# Antibody Fv variants against the Dehalococcoides mccartyi DUF4329 domain-containing protein

Target sequence: MEREIGVLICKSHQGRLSAGPPAHGDRDSVKVPVKCPAGTDPVALWHTHPSGSLRLSSTDVQTGKDHQIPYICVSNGKKGSTRCYKIKRD

Starting Fv, with heavy (HC) and light (LC) chains each numbered sequentially: VH: QVQLVQSGAEVKKPGASVKVSCKASGYTFTKYDLHWVRQAPGQGLEWMGEILLQLDSINYNEKFKSRVTMTRDTSTSTVYMELSSLRSEDTAVYYCARSPPGGPIDLWGQGTTVTVSS VL: DIQMTQSPSSLSASVGDRVTITCRASQGIGKKLAWYQQKPGKAPKLLIYSASNLHTGVPSRFSGSGSGTDFTFTISSLQPEDIATYYCQQYNGDPLTFGQGTKLEIK

In silico complex, binder last:
Amino acid sequence: MEREIGVLICKSHQGRLSAGPPAHGDRDSVKVPVKCPAGTDPVALWHTHPSGSLRLSSTDVQTGKDHQIPYICVSNGKKGSTRCYKIKRD
Amino acid sequence: QVQLVQSGAEVKKPGASVKVSCKASGYTFTKYDLHWVRQAPGQGLEWMGEILLQLDSINYNEKFKSRVTMTRDTSTSTVYMELSSLRSEDTAVYYCARSPPGGPIDLWGQGTTVTVSS
Amino acid sequence: DIQMTQSPSSLSASVGDRVTITCRASQGIGKKLAWYQQKPGKAPKLLIYSASNLHTGVPSRFSGSGSGTDFTFTISSLQPEDIATYYCQQYNGDPLTFGQGTKLEIK
Repeated sequence: MEREIGVLICKSHQGRLSAGPPAHGDRDSVKVPVKCPAGTDPVALWHTHPSGSLRLSSTDVQTGKDHQIPYICVSNGKKGSTRCYKIKRD
Repeated sequence: QVQLVQSGAEVKKPGASVKVSCKASGYTFTKYDLHWVRQAPGQGLEWMGEILLQLDSINYNEKFKSRVTMTRDTSTSTVYMELSSLRSEDTAVYYCARSPPGGPIDLWGQGTTVTVSS
Repeated sequence: DIQMTQSPSSLSASVGDRVTITCRASQGIGKKLAWYQQKPGKAPKLLIYSASNLHTGVPSRFSGSGSGTDFTFTISSLQPEDIATYYCQQYNGDPLTFGQGTKLEIK
């Protein structure tokens, strides 16, 4: 059975993107540490949904808000589709 | 009392537009997603789209995307659905409905009957 | 789009009967499946979510099971107030889709 995989995407002030180490979760969730290397800031939290869903969970949304990550992205894996959602700033 | 209260029934001619409102009360409006679902007379339920209130996003059913606009007013806890270029087959009851993000619809408005006739 | 096929389209049963309605998804949806009851002139009402979890206040005679593509809804002992149309609905992918409905009547 496939498990969720999550990756934090970080951006340097020069615009260079980098990915953190993959985190492995269960079939319905994954916990990704929100820690970017010095000189970079989190820009997106990317993860997979083994179910094929491109919809975000309540947990996904709350993680983005809690860590002020601008985007949460989800991939369905099987079809190679990815959807990114912009988190509304409070 | 947790509820969704919709605007009243509408009678329209083909080619016109209709805008239905849905006011939420009794819960934290911005913590949930809002959906629009319609039901033609004697027919099943058809999902039209969702407003993701915690996100800067609206997901439309592709079938309706060219004719439907969904909007929100957070200050009044109200969402709107506008359907343009109406046809007789758009005659239906239009429901607004709520779900937690990624979850099931757990609360429905009372429905708004839209009748499109010559 | 994920198509939901309900069976049967209608059925007639007696008070006390066990009633079974099935729902098949055109692709795997995990357990992201809900069942709704709709009485004439009323909005639908959530009965079961996540395939098998009863929503608050729903009588225990209602139950659901399944995962993936094949799902079953059961009323263990039919009551007169259960006359309604029943819909399954997947919430795994968009567009969200409903089964065509099952109209349940009492003999």

All complexes were modeled, and the binding outcomes drawn from them are predictions rather than measurements.

## 1. HC E50W

HC E50W, in CDR-H2, was expected to hurt binding badly. The glutamate had formed a salt bridge with target R55, and with tryptophan the Fv could not be placed reliably. Lost charge pairing and added bulk probably both contributed.

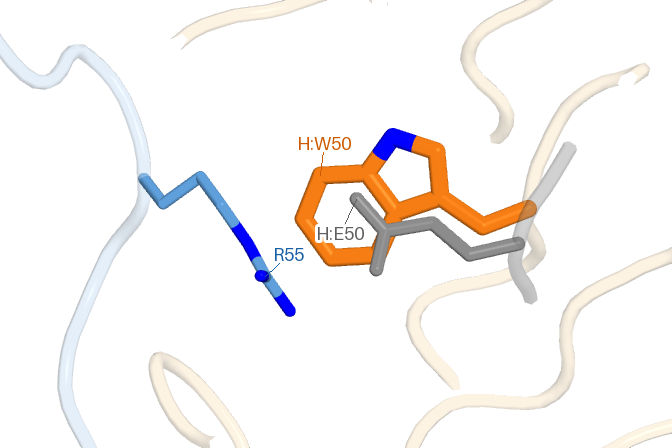
HC E50W beside target R55, with the old side chain in gray, the new one in orange and the target in blue. These views use one predicted model apiece and draw its polar contacts as dashes; the text counts only contacts that most of the models share.

## 2. LC G30D

In CDR-L1, LC G30D was expected to help, and it became the baseline. Glycine had made no stable contact, whereas aspartate formed a salt bridge with target R27 and packed against target S51. These gains apparently outweighed the nearby negative charge of target D28.

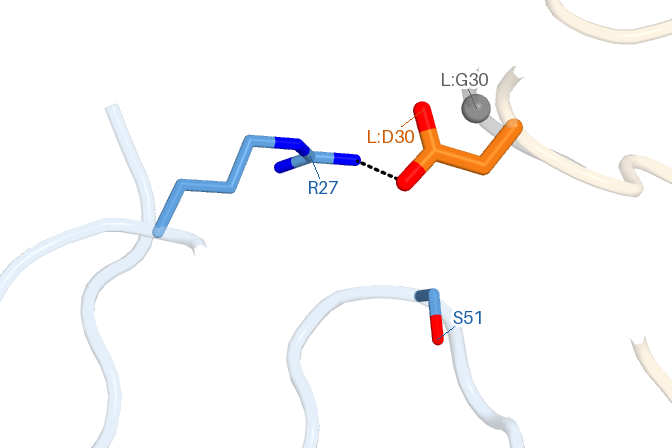
LC G30D with target R27 and S51.

## 3. HC L52F + LC Y91D + LC L96P

Together, HC L52F + LC Y91D + LC L96P were expected to hurt severely. HC L52 had rested on target Y85, while in CDR-L3, LC L96 packed against target R55 and LC Y91 grazed it. No dependable pose emerged, and no single mutation could be blamed.

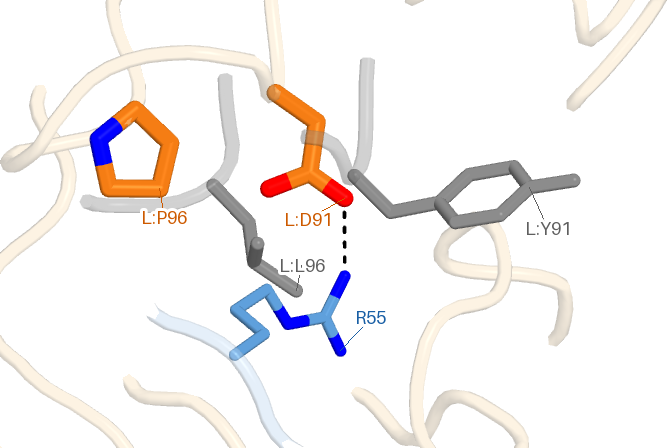
LC Y91D + LC L96P around target R55.

## 4. HC S57Y

HC S57Y was expected to make little difference and was not kept. Unlike serine, the CDR-H2 tyrosine hydrogen-bonded to target R83 and packed against target R83 and Y85. However, HC L55 lost its contact with target L56, which may have offset the gain.

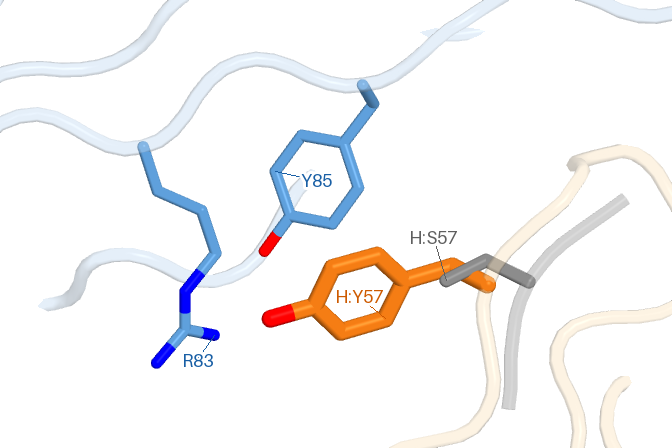
HC S57Y with target R83 and Y85.

## 5. HC L55A + LC D30Q + LC G93S

The combination HC L55A + LC D30Q + LC G93S was expected to help and was carried forward. HC L55 had contacted target L56, V61, Y85 and I87, of which alanine kept only Y85. LC Q30 stayed against target S51 without the salt bridge, and LC S93 only brushed the target.

Nearby, HC L52 gained packing with target L56 and HC S57 with target Y85, while HC Q54 lost its packing with target K65 and LC D94 its salt bridge to target R55. CDR-H2 may have settled differently, but these mixed changes did not clearly explain the improvement.

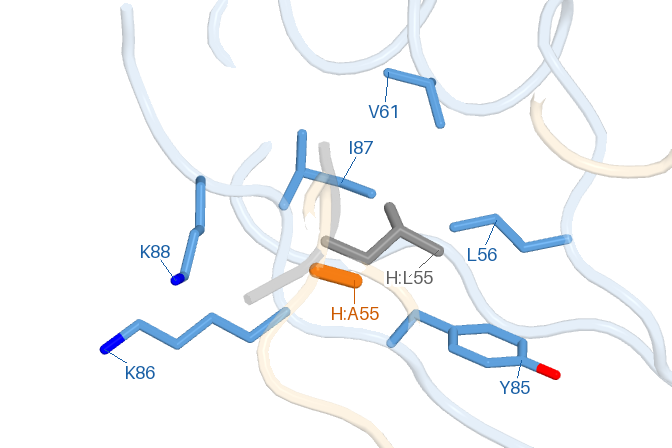
HC L55A among target L56, V61, Y85 and I87.

## 6. HC E50L + LC N92K + LC S93M

HC E50L + LC N92K + LC S93M was expected to hurt. HC L50 could not pair with target R55, LC K92 traded a backbone hydrogen bond to target S53 for packing against target D28, and LC M93 found no steady partner. The Fv shifted, and CDR-H2 lost contacts with the target strand at Y85 and K86. As in variant 1, removing the HC E50 charge was a plausible cause, though it was not isolated here.

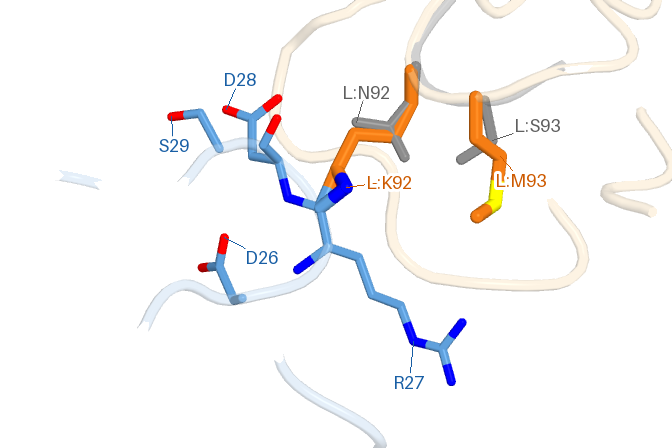
LC N92K + LC S93M near target D26 to S29, with the old binder laid onto the new pose.

## 7. HC D56E

No real change was expected from HC D56E, so the baseline stood. Glutamate kept the backbone hydrogen bond with target K86 and the packing against target K88, lost the salt bridge to the latter and added packing against the former. That salt bridge therefore seemed dispensable.

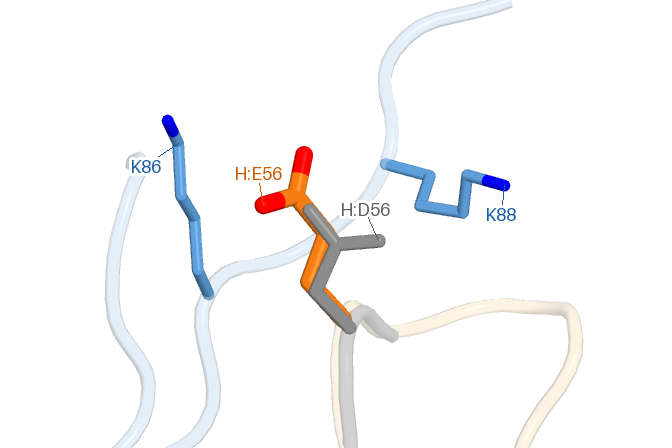
HC D56E with target K86 and K88.

## 8. HC D56E + HC P101T

The pair HC D56E + HC P101T was expected to help and became the baseline. HC E56 made the same contacts as before. In CDR-H3, threonine kept proline's backbone hydrogen bond with target S58 but packed against target L56 and S57 instead of S58. LC D94 regained its salt bridge to target R55, while HC A55 loosened from target Y85. Since HC D56E alone had been neutral, the threonine probably supplied the gain, perhaps by fitting this target loop better.

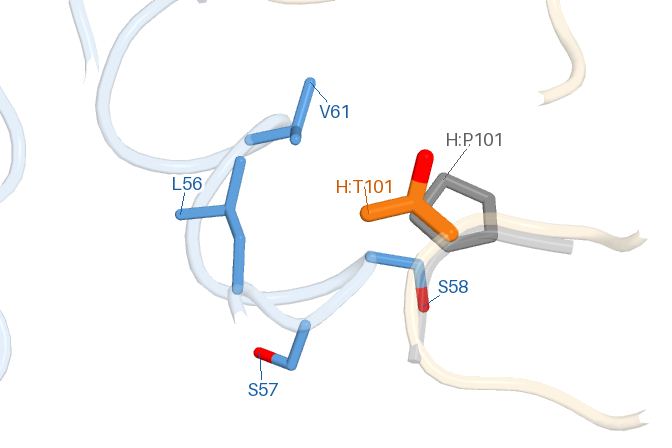
HC P101T with target L56, S57, S58 and V61.

## 9. HC Q54M + HC G103Y

Introducing HC Q54M + HC G103Y was expected to hurt. In CDR-H2, methionine retained the contacts with target V61 and K88 but replaced glutamine's hydrogen bond to target K65 with packing. The CDR-H3 tyrosine hardly reached target S58. Backbone hydrogen bonds from HC T101 to target S58 and from LC Y91 to target R55 also disappeared, suggesting a net loss of polar anchoring.

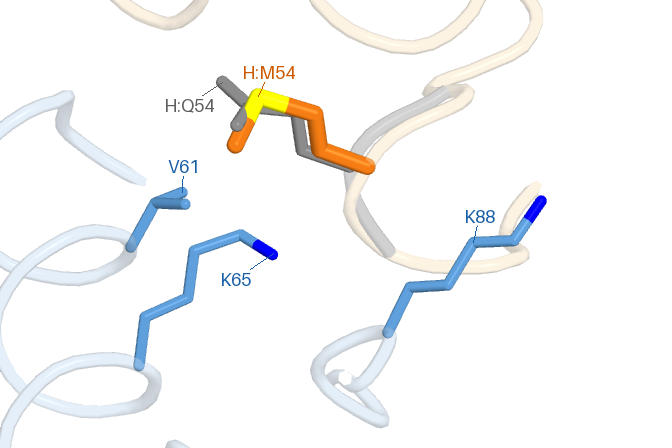
HC Q54M with target V61, K65 and K88.

## 10. HC A55D + LC L96A

HC A55D + LC L96A was expected to hurt greatly, and it gave no trustworthy pose. HC A55 had sat near target L56, Y85 and I87, a hydrophobic patch likely to disfavor a carboxylate. Shortening LC L96 removed most of a side chain that had supported target R55. Either could have been responsible.

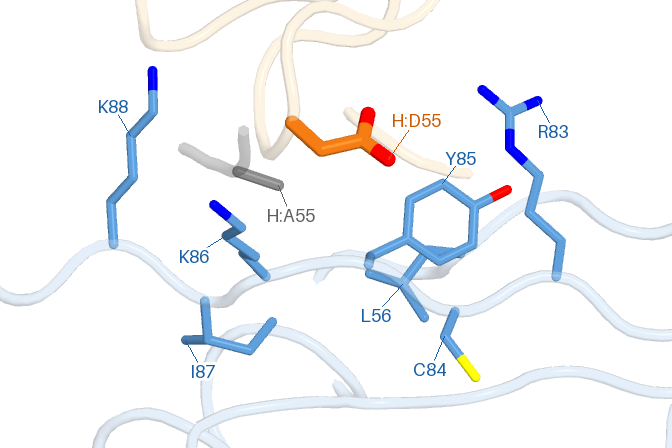
HC A55D near target L56 and R83 to K88.

## 11. HC N59K + HC T101N + HC G102S

Binding was expected to be badly hurt by HC N59K + HC T101N + HC G102S. No reliable placement was found. HC N59 had lain near target R83, which might repel a lysine. The other mutations altered the CDR-H3 tip beside target R55 to S58, where threonine's packing and glycine's flexibility may have mattered.

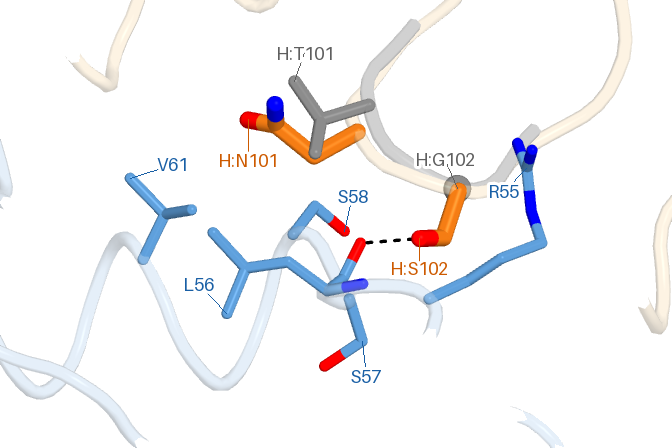
HC T101N + HC G102S beside target R55 to S58 and V61.

## 12. LC Q30D

LC Q30D was expected neither to help nor to hurt, and glutamine stayed. Aspartate exchanged packing against target S51 for a salt bridge with target R27, and HC S57 gained a hydrogen bond to target R83. Read with variant 2, this suggested that either side chain offered a foothold that glycine lacked.

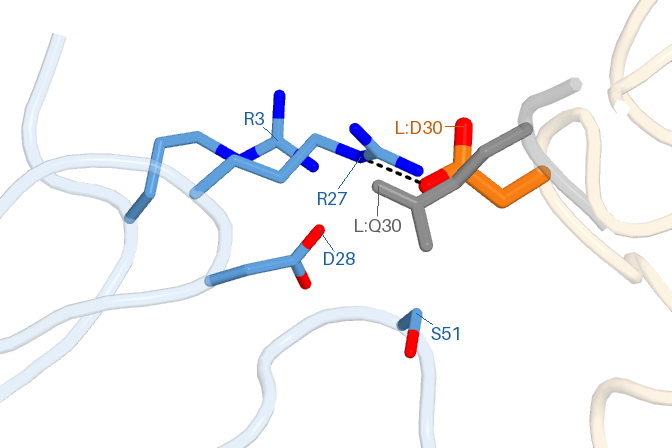
LC Q30D with target R3, R27, D28 and S51.

## 13. HC Q54Y + HC E56D + HC G102W

The variant HC Q54Y + HC E56D + HC G102W was expected to hurt sharply. Its pose was too uncertain to assign contacts. Aspartate had already been tolerated at HC 56, so the aromatics were likelier causes. Tyrosine replaced the amide that bonded to target K65, and tryptophan may have crowded target R55 to S57.

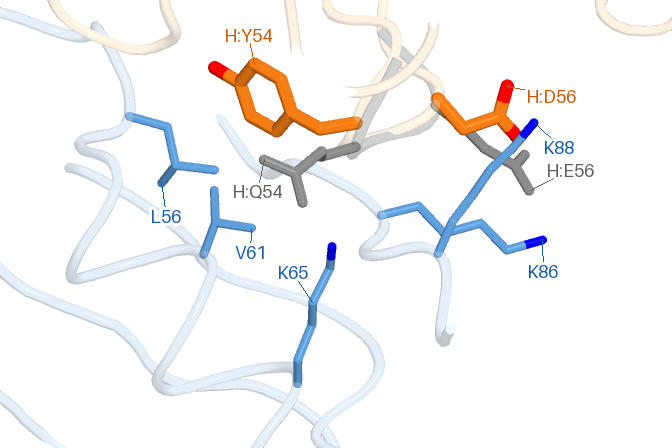
HC Q54Y + HC E56D with target V61, K65, K86 and K88.

## 14. LC Y91E + LC L96P

In CDR-L3, LC Y91E + LC L96P was expected to hurt. Target R55 lost its backbone hydrogen bond from LC Y91 and its packing with LC L96 and LC D94. Both new residues merely skimmed the arginine, so another nearby acid apparently could not replace a close fit.

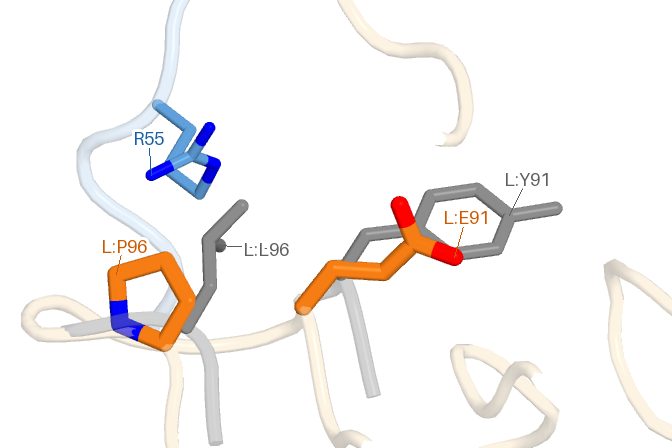
LC Y91E + LC L96P around target R55.

## 15. HC S57Y

On this baseline, HC S57Y was expected to help and was adopted. Serine had packed only against target Y85; tyrosine kept that contact and added packing and a hydrogen bond with target R83. HC A55 gained contact with target I87, although HC L52 lost target L56 and LC Y91 lost its bond to target R55. The contrast with variant 4 may reflect the smaller neighbor at HC 55, but other positions had changed too.

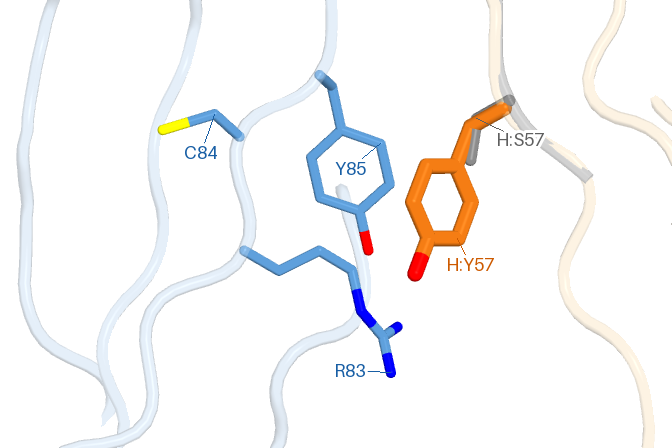
HC S57Y with target R83, C84 and Y85.

## 16. HC E56R + HC T101S

HC E56R + HC T101S was expected to hurt a great deal. The Fv took a different pose, in which arginine lost the contacts with target K86 and K88 and serine only grazed target S57 and S58. Repulsion from the lysines and loss of threonine's methyl group were both plausible causes.

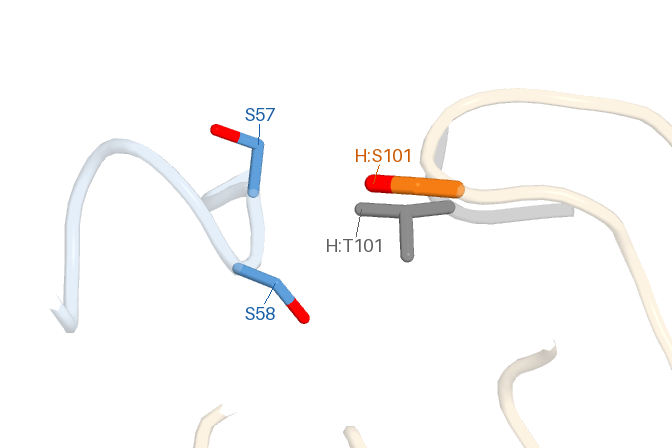
HC T101S near target S57 and S58, with the old binder laid onto the new pose.

## 17. HC T101F

On its own, HC T101F was expected to hurt severely. Phenylalanine packed against target S58 and V61 but lost target L56 and S57 and the backbone hydrogen bond with S58. LC D94 also parted from target R55, and HC A55 from target I87, although LC Y91 recovered its hydrogen bond. The ring was probably too large to let CDR-H3 sit closely.

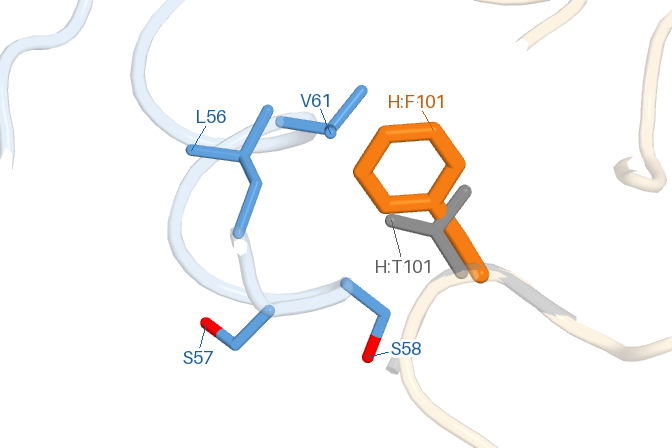
HC T101F with target L56, S57, S58 and V61.

## Final design and what the predictions favor

Variant 15 was the best overall, differing from the start by HC L55A + HC D56E + HC S57Y + HC P101T + LC G30Q + LC G93S. It was predicted to bind far better than the starting Fv, with moderate confidence in the modeled interface.

Final sequence: VH: QVQLVQSGAEVKKPGASVKVSCKASGYTFTKYDLHWVRQAPGQGLEWMGEILLQAEYINYNEKFKSRVTMTRDTSTSTVYMELSSLRSEDTAVYYCARSPTGGPIDLWGQGTTVTVSS VL: DIQMTQSPSSLSASVGDRVTITCRASQGIQKKLAWYQQKPGKAPKLLIYSASNLHTGVPSRFSGSGSGTDFTFTISSLQPEDIATYYCQQYNSDPLTFGQGTKLEIK

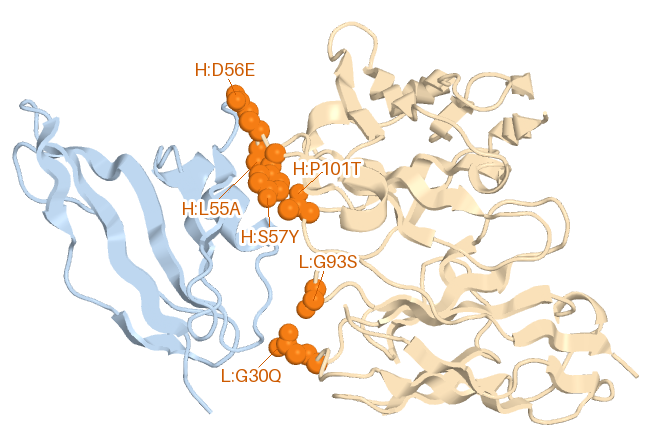
The final complex, with the target in pale blue, the binder in pale orange and side chains that differ from the start as orange spheres.

Around target R55, the predictions favored acids at HC 50 and LC 94, supported by leucine at LC 96. Along target R83 to K88, they favored leucine at HC 52, either acid at HC 56 with its backbone bonded to target K86, and, on the later baseline with alanine at HC 55, tyrosine at HC 57. Glutamine at HC 54 supplied a hydrogen bond to target K65. Threonine at HC 101 best suited target L56 to S58, and LC 30 accepted glutamine or aspartate.

The clearest choices to avoid were tryptophan at HC 50 and phenylalanine at HC 101. With less certainty, because they were tried only in combinations, the predictions also disfavored an acid at HC 55, positive charges at HC 56 or HC 59, larger residues in place of HC G102 or HC G103, and replacement of LC Y91 or LC L96 beside target R55.